Scientist: The target is the head-tail connector protein from Clostridium: MTNYFRELTLNEAKKHLRVYHDEDDELIKMYINISQSLMDGLVGTNYYYNSKDVEMSKLLQLMYVADMYENSNSFVTSDTQKNKMAINILHLLSLSKPQE

The starting antibody Fv, numbered sequentially along each chain, is: VH: DVQLQESGPSLVKPSQTLSLTCSVTGDSITGGIWSWIRKFPGNRLEYMGYVFYNGQAEYNPSLKSRISITRDTSKNQYYLDLNSVTTEDTATYYCANFGLDYWGQGTLVTVSA VL: DIVLTQSPATLSVTPGNSVSLSCRASQSISYSLHWYQQKSHESPRLLIKAASTRMSGIPSRFSGSGSGTDFTLSINSVETEDFGMYFCQQGWSTPFTFGGGTKLEIK

Computed backbone of the complex, before any changes:
């Protein structure tokens, strides 16, 4: 099975957040790591083996990072958990199967 | 492999609270999203709600003030409480994961005087 | 809530013949439509996810198609074990909703 996993990059996160300075880089990196662990715990890691689902997971991850950054707390995810698009992506990732 | 099993009373009187337990094996409930669904006589299915690993729950608005979904991570169980039941709540109740690809066997709950 | 309308309510078929089951959504749900089979005294079984992707272990005679609002489950050469209830379910928006079901029965 091919592993298509890729990390969300700091530059992707900063672009999404519209952050153009470097003062929060280490904080944003922490949110990237936390959001990755959160998604993997919620839906498992089968999606790593489906290239389209990996890319879809990055959209969800950006939502989590934005939620954490906006609230200045690493564990505030409530806006994402109520977001219609986020819930749809969570459901699809939960059903992910390796592509072949 | 994840396995889910419903347990609780099969008969509940009107106005009482229906309380069910889902026992999960093969996975930790601290790492997921867990659902309750019911099937009425006549084959109508209703998604009741779900609970996240951190205890945050979301409910079908049709049930909003009557429903509570909670969890106990030390027992690897999650729970359904449905208050103020009527005969219209008679259904087979299922627990399931969020993807709805793993279901318990279901438990029939009858609400009658 | 997104309403899913399944038709027909009952479908009588002789084994060996092919059938199509319809599910229509009250608004676009993209491809977020899933098909379940439920036989008597069993839990629902996921057959097709995301409109067209067959789950592991599901026979190739089952296929799904559609997007947006109109979806079809097709069973090519129905076998006796295929009789039972079929439900569609949308995962586009909470609360998730199910169609009213199609009963597939022997003619």
């Amino acid at each position: 099975m091919t592993n298509y996993f890729r990390e969300l990059t700091l530059n992707e996160a900063k672009k999404h957040l519209r952050v153009y300075h470097d003062e929060d880089d280490e904080l944003i990196k922490m949110y990237i790591n936390i959001s990755q662990s959160l998604m993997d715990g919620l839906v498992g890691t089968n999606y790593y083996y489906n290239s389209k689902d990996v890319e879809m997971s990055k959209l969800l991850q950006l939502m989590y990072v934005a939620d954490m950054y906006e609230n200045s707390n690493s564990f505030v995810t409530s806006d994402t958990q109520k977001n219609k698009m986020a819930i749809n992506i969570l459901h699809l990732l939960s059903l992910s199967k390796p592509q072949e | 492999d994840v396995q889910l099993q419903e347990s609780g009373p099969s008969l509940v009187k009107p106005s009482q609270t229906l309380s069910l337990t889902c026992s999960v094996t093969g996975d930790s409930i601290t790492g997921g999203i867990w659902s309750w669904i019911r099937k009425f006589p006549g084959n109508r299915l209703e998604y009741m709600g779900y609970v996240f690993y951190n205890g945050q729950a979301e409910y079908n608005p049709s049930l909003k003030s009557r429903i509570s979904i909670t969890r106990d991570t030390s027992k690897n169980q999650y729970y359904l409480d449905l208050n103020s039941v009527t005969t219209e709540d008679t259904a087979t109740y299922y627990c399931a994961n969020f993807g709805l690809d793993y279901w318990g066997q279901g438990t029939l709950v009858t609400v009658s005087a | 809530d997104i309403v899913l309308t399944q038709s027909p309510a009952t479908l009588s078929v002789t084994p060996g013949n092919s059938v199509s089951l319809s599910c229509r959504a009250s608004q676009s749900i993209s491809y977020s439509l899933h098909w379940y089979q439920q036989k008597s005294h069993e839990s629902p079984r996921l057959l097709i996810k995301a409109a067209s992707t067959r789950m592991s272990g599901i026979p190739s005679r089952f296929s799904g198609s559609g997007s947006g609002t109109d979806f079809t489950l097709s069973i090519n050469s129905v076998e006796t074990e295929d009789f039972g209830m079929y439900f569609c379910q949308q995962g586009w928006s909470t609360p998730f909703t199910f169609g009213g079901g199609t009963k597939l029965e022997i003619k």

Colleague: All structures and outcomes here are computed predictions of binding, not measurements.

Scientist: What does light-chain W92Y do?

Colleague: It ranks higher and becomes the working design. The starting antibody has no reliable pose, whereas Tyr92, in CDR-L3, grazes the target's Lys84 and Asn88. A smaller, more polar ring may suit these polar neighbours, though there are no earlier contacts to compare.

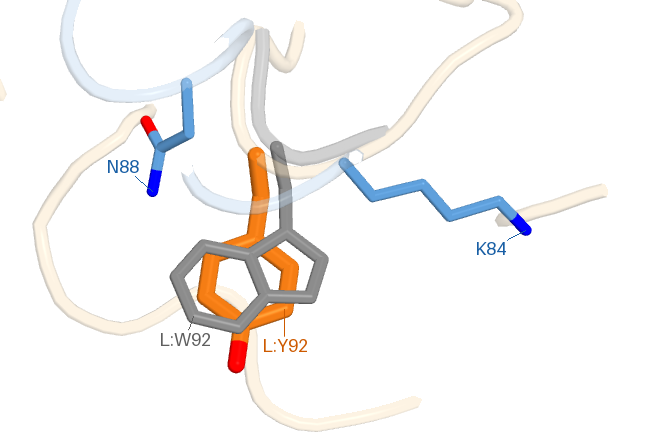
Light-chain W92Y near target Lys84 and Asn88, with the old side chain gray, the new one orange and target residues blue. Each close-up shows one of several predicted models, with close polar atoms joined by dashes; only those that persist from model to model count as bonds in the text.

Scientist: And heavy-chain F52L + light-chain T94L?

Colleague: That ranks far higher, and both are carried forward. In CDR-H2, Leu52 keeps the phenylalanine's contacts with target Leu42 and Gln81 but loses Leu90. In CDR-L3, Leu94 lies against target Ile87 as threonine did, plausibly a better hydrophobic match. Heavy-chain Tyr53 now meets target Gly41, and heavy-chain Glu58 forms a salt bridge with target Lys82, although a backbone hydrogen bond to target Leu42 and a contact with Leu95 disappear. Neither substitution can take the credit alone.

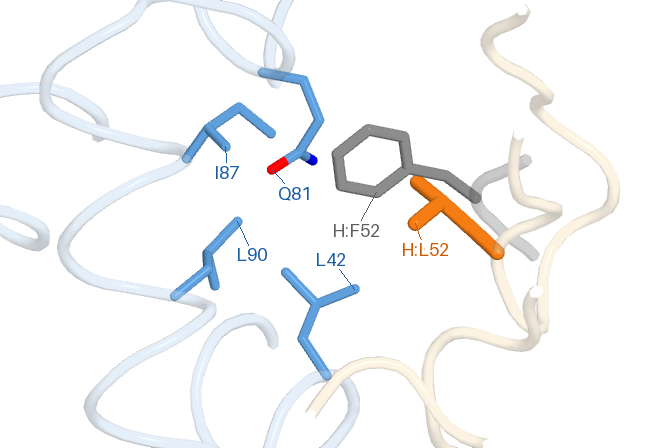
Heavy-chain F52L with target Leu42, Gln81, Ile87 and Leu90.

Scientist: What about heavy-chain G31R + light-chain I29V?

Colleague: The pair ranks higher and joins the working design. Arg31 in CDR-H1 only brushes target Gly41, as glycine did, and position 29 in CDR-L1 has no lasting target contact either way. The contacts don't explain the gain.

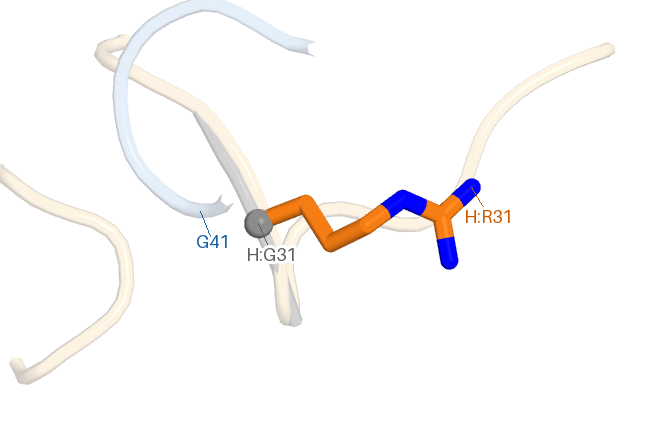
Heavy-chain G31R beside target Gly41.

Scientist: How does heavy-chain G99N + light-chain Q89P fare?

Colleague: It ranks far lower, with no dependable pose. In the working design, Gly99 in CDR-H3 hydrogen-bonds through its backbone to target His91, which Gln89 in CDR-L3 also lightly touches. Asparagine may crowd that spot, or proline may distort the light-chain backbone.

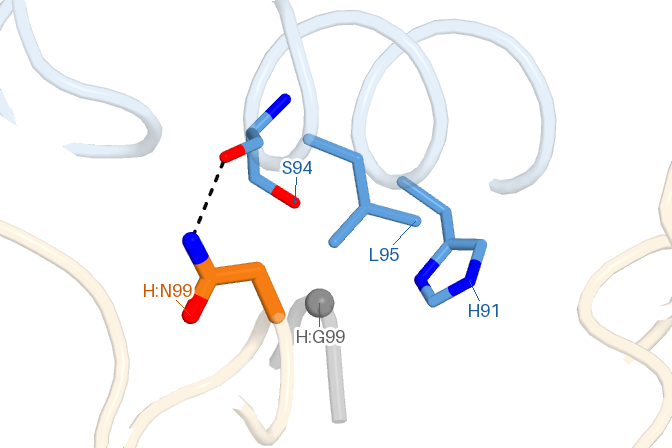
Heavy-chain G99N with target His91, Ser94 and Leu95.

Scientist: Next is heavy-chain G32P + light-chain H34R.

Colleague: Again the design ranks far lower and the pose is unresolved. Gly32 in CDR-H1 had a backbone hydrogen bond with target Gly41, and His34 in CDR-L1 rested against target His91. Proline restricts the backbone and lacks an amide hydrogen, while arginine is long and charged, so either could be disruptive.

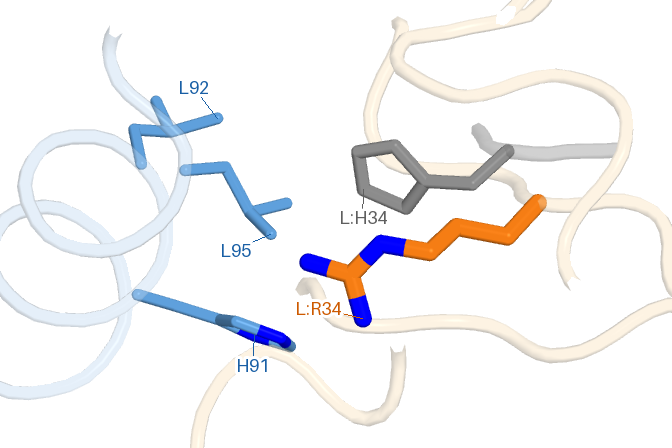
Light-chain H34R with target His91, Leu92 and Leu95.

Scientist: What happens with heavy-chain G99K + light-chain F96Y?

Colleague: These rank far lower, leaving no trustworthy pose. Lysine puts a long side chain where glycine's backbone met target His91. Tyrosine adds a hydroxyl to the CDR-L3 ring that sat against target Ile87 and His91. Both might overfill a snug region.

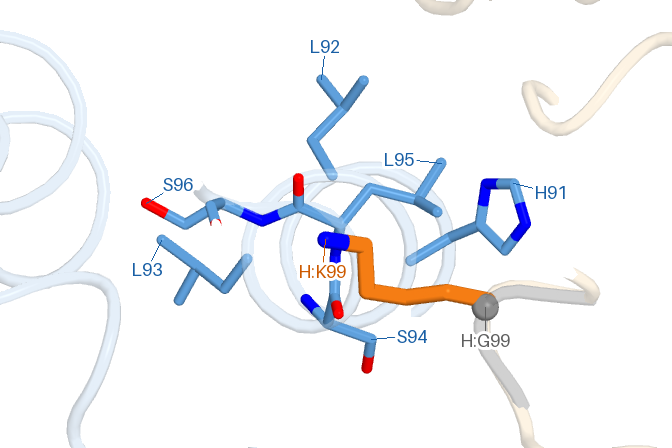
Heavy-chain G99K laid onto the earlier design's pose, with target residues His91 through Ser96.

Scientist: And light-chain Y31F + S56G?

Colleague: The result ranks far lower. Phe31 in CDR-L1 retains tyrosine's contact with target Leu92, while position 56 in CDR-L2 trades a faint touch on target Lys97 for one on Glu100. The contacts around target His91 rearrange: heavy-chain Gly99 and light-chain His34 let go, while heavy-chain Phe98 and light-chain Gln89 gain hydrogen bonds and heavy-chain Leu100 moves against it. Heavy-chain Glu58 also loses its hydrogen bond to target Ser78. That shift may matter more than the local changes.

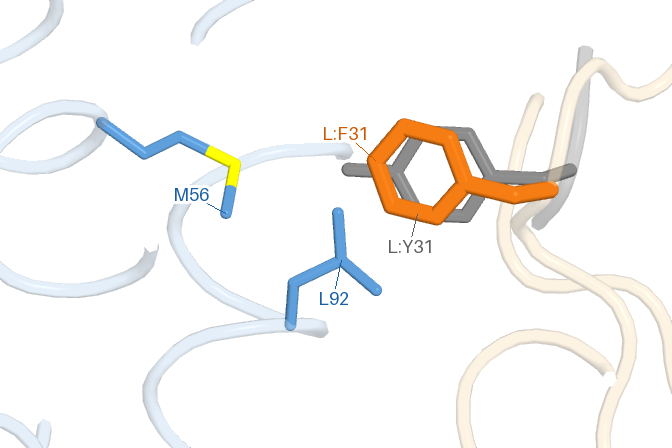
Light-chain Y31F with target Met56 and Leu92.

Scientist: How about light-chain S56E + F96S?

Colleague: This one ranks far lower. Glu56 loses serine's faint contact with target Lys97, despite their opposite charges. Ser96 gives up phenylalanine's packing against target Ile87 and His91, probably leaving a hollow. Light-chain His34 gains a hydrogen bond to His91, but the heavy chain loses contacts with target Ser78, Gln81 and Ile87. The missing ring is a plausible cause, though it isn't tested alone.

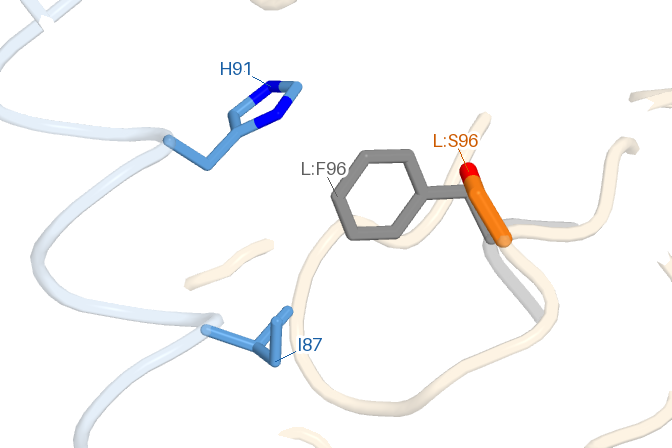
Light-chain F96S with target Ile87 and His91.

Scientist: What comes of heavy-chain G32D + light-chain K49A?

Colleague: It ranks lower. Asp32 preserves the backbone hydrogen bond with target Gly41. Ala49, in the framework, still touches target Leu95 but cannot make lysine's hydrogen bond to that residue's backbone. The salt bridge from heavy-chain Glu58 to target Lys82 also goes. New heavy-chain contacts with target Ser78 and His91 apparently don't compensate.

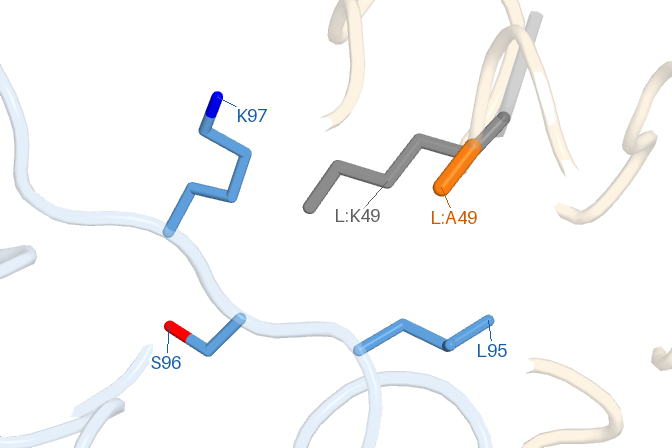
Light-chain K49A with target Leu95, Ser96 and Lys97.

Scientist: And heavy-chain G99R by itself?

Colleague: Far lower in rank, and without a credible pose. Here replacing the glycine that bonds to target His91 is enough to cause the drop. I infer that there is little room for a side chain, or that the loop needs a backbone shape glycine adopts easily.

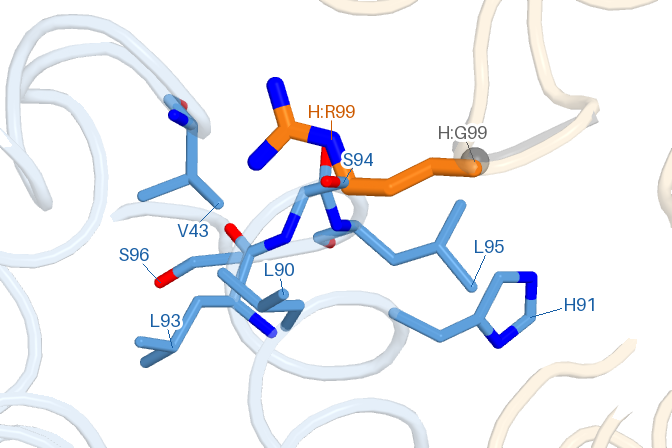
Heavy-chain G99R laid onto the earlier design's pose, with target Val43, Leu90, His91 and Leu93 through Ser96.

Scientist: What does light-chain S93D give?

Colleague: It ranks about the same, so the working design keeps serine. Both side chains lie against target Lys84 from CDR-L3. Aspartate could in principle pair with that lysine, but no salt bridge appears.

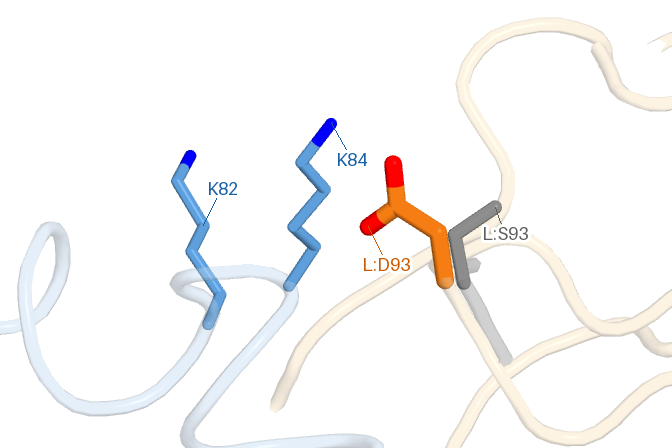
Light-chain S93D with target Lys82 and Lys84.

Scientist: Then heavy-chain F98M + light-chain M55E?

Colleague: Together they rank far lower. In CDR-H3, Met98 keeps phenylalanine's contacts with target Ile87 and His91 but loses Leu90. Glu55 in CDR-L2 only skims target Lys97, as methionine did. Met98's backbone and light-chain His34 gain hydrogen bonds to His91, while heavy-chain Gly99 loses its own and the salt bridge to target Lys82 breaks. A flexible side chain may fill this hydrophobic patch less well than a ring.

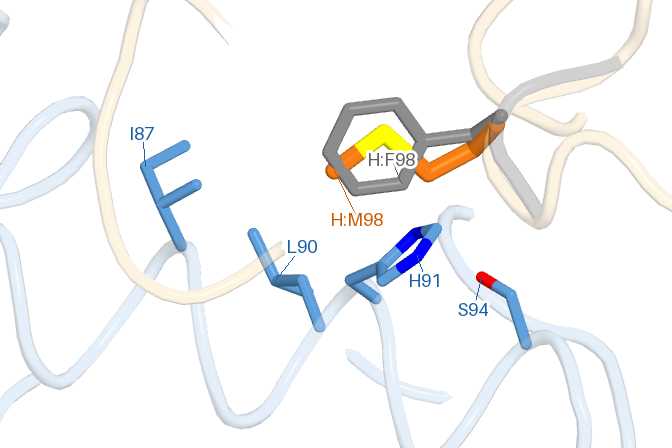
Heavy-chain F98M with target Ile87, Leu90, His91 and Ser94.

Scientist: And heavy-chain I33M + F98W?

Colleague: That design ranks far lower, and its pose is uncertain. Ile33 in CDR-H1 had rested on target Leu42, and Phe98 on target Ile87, Leu90 and His91. Both replacements remain hydrophobic, so shape may be the problem: methionine is unbranched and tryptophan bulkier.

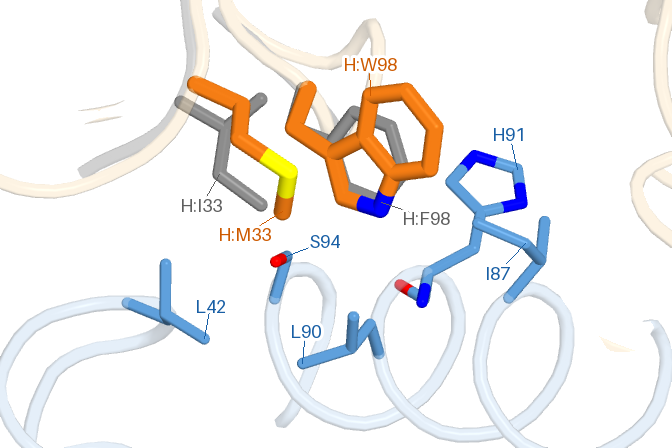
Heavy-chain I33M + F98W with target Leu42, Ile87, Leu90, His91 and Ser94.

Scientist: What about light-chain M55E + G91A?

Colleague: The combination ranks lower. This time Glu55 turns methionine's slight contact with target Lys97 into a salt bridge. Ala91 in CDR-L3 presses against target His91, where glycine lightly touched Ile87, Asn88 and His91. The added methyl may crowd the helix, but both designs containing Glu55 fall behind, so it could also be responsible.

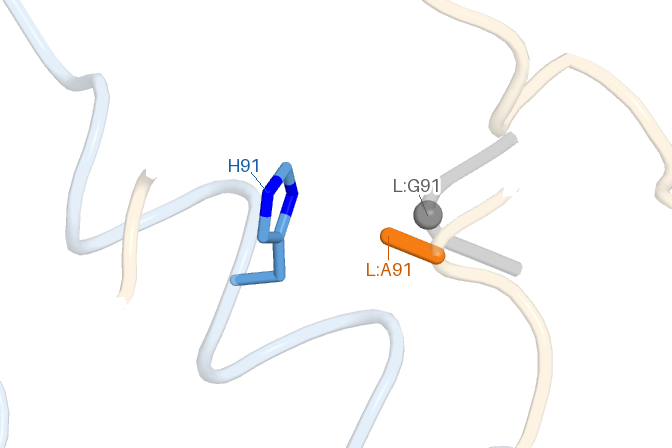
Light-chain G91A beside target His91.

Scientist: How does light-chain Q89N do?

Colleague: It ranks lower. The shorter amide loses glutamine's light contact with target His91, and heavy-chain Glu58 loses its hydrogen bond to target Ser78. Glutamine's reach may help seat the interface more than its modest contact suggests.

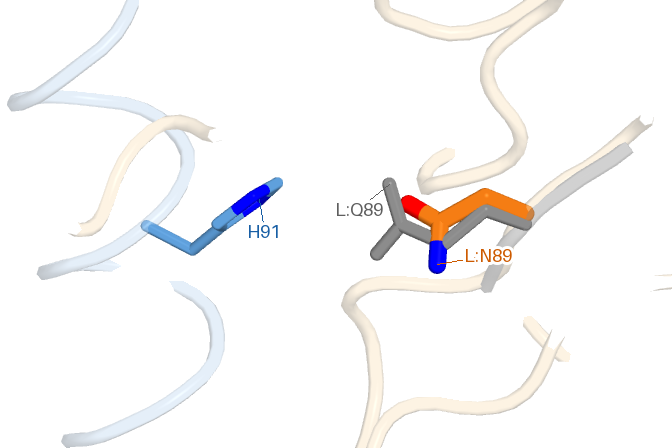
Light-chain Q89N beside target His91.

Scientist: And heavy-chain G99L + light-chain S93A?

Colleague: They rank far lower, and no convincing pose remains. Alanine removes the hydroxyl beside target Lys84, and leucine replaces the glycine bonded to target His91. I suspect the leucine, since polar, charged and hydrophobic replacements at heavy-chain 99 all accompany loss of the pose.

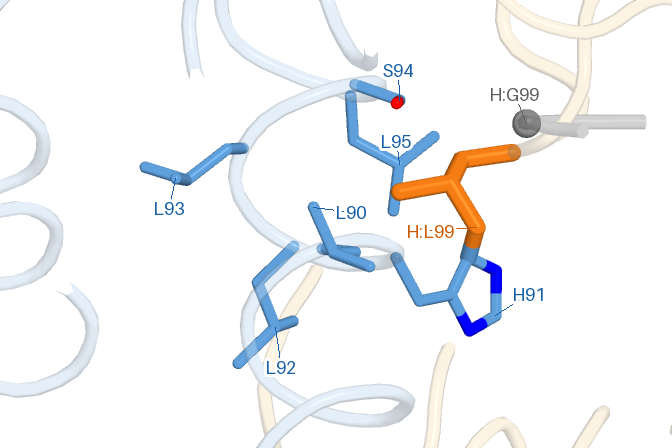
Heavy-chain G99L with target residues Leu90 through Leu95.

Scientist: Which design is best overall?

Colleague: The one with heavy-chain G31R + F52L and light-chain I29V + W92Y + T94L. It ranks far higher than the start and has a confidently predicted interface: VH: DVQLQESGPSLVKPSQTLSLTCSVTGDSITRGIWSWIRKFPGNRLEYMGYVLYNGQAEYNPSLKSRISITRDTSKNQYYLDLNSVTTEDTATYYCANFGLDYWGQGTLVTVSA VL: DIVLTQSPATLSVTPGNSVSLSCRASQSVSYSLHWYQQKSHESPRLLIKAASTRMSGIPSRFSGSGSGTDFTLSINSVETEDFGMYFCQQGYSLPFTFGGGTKLEIK

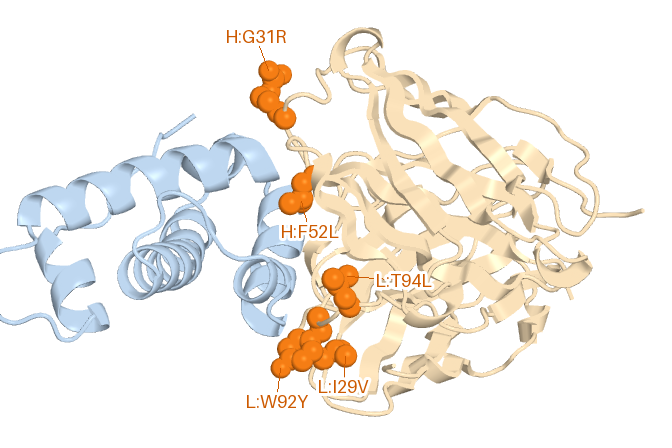
The final complex, with the target pale blue, the binder pale orange and side chains that differ from the start as orange spheres.

Scientist: So what does this target want from a binder?

Colleague: The predictions favor a close fit around the helix carrying target Ile87, Leu90 and His91. That means phenylalanines at heavy-chain 98 and light-chain 96, glycine at heavy-chain 99, and His34 and Gln89 on the light chain. Heavy-chain Tyr50 and light-chain Leu94 add aromatic and aliphatic cover for Ile87.

Around target Leu38, Gly41 and Leu42, they favor the backbone hydrogen bond from heavy-chain 32 and packing from heavy-chain Ile33 and Tyr53, with heavy-chain Leu52 against target Gln81. Light-chain Tyr31 and Tyr92 cover target Leu92 and Lys84. Polar support comes from heavy-chain Glu58 to target Ser78 and Lys82, light-chain Ser32 to target Asn88, and light-chain Lys49 to the backbone of target Leu95.

Above all, they favor avoiding a side chain at heavy-chain 99. Shortening light-chain Gln89 also costs rank, and altering either central phenylalanine looks risky, though those were only changed in pairs. Adding acids near the target's lysines brings no predicted gain in these designs, even when a salt bridge forms.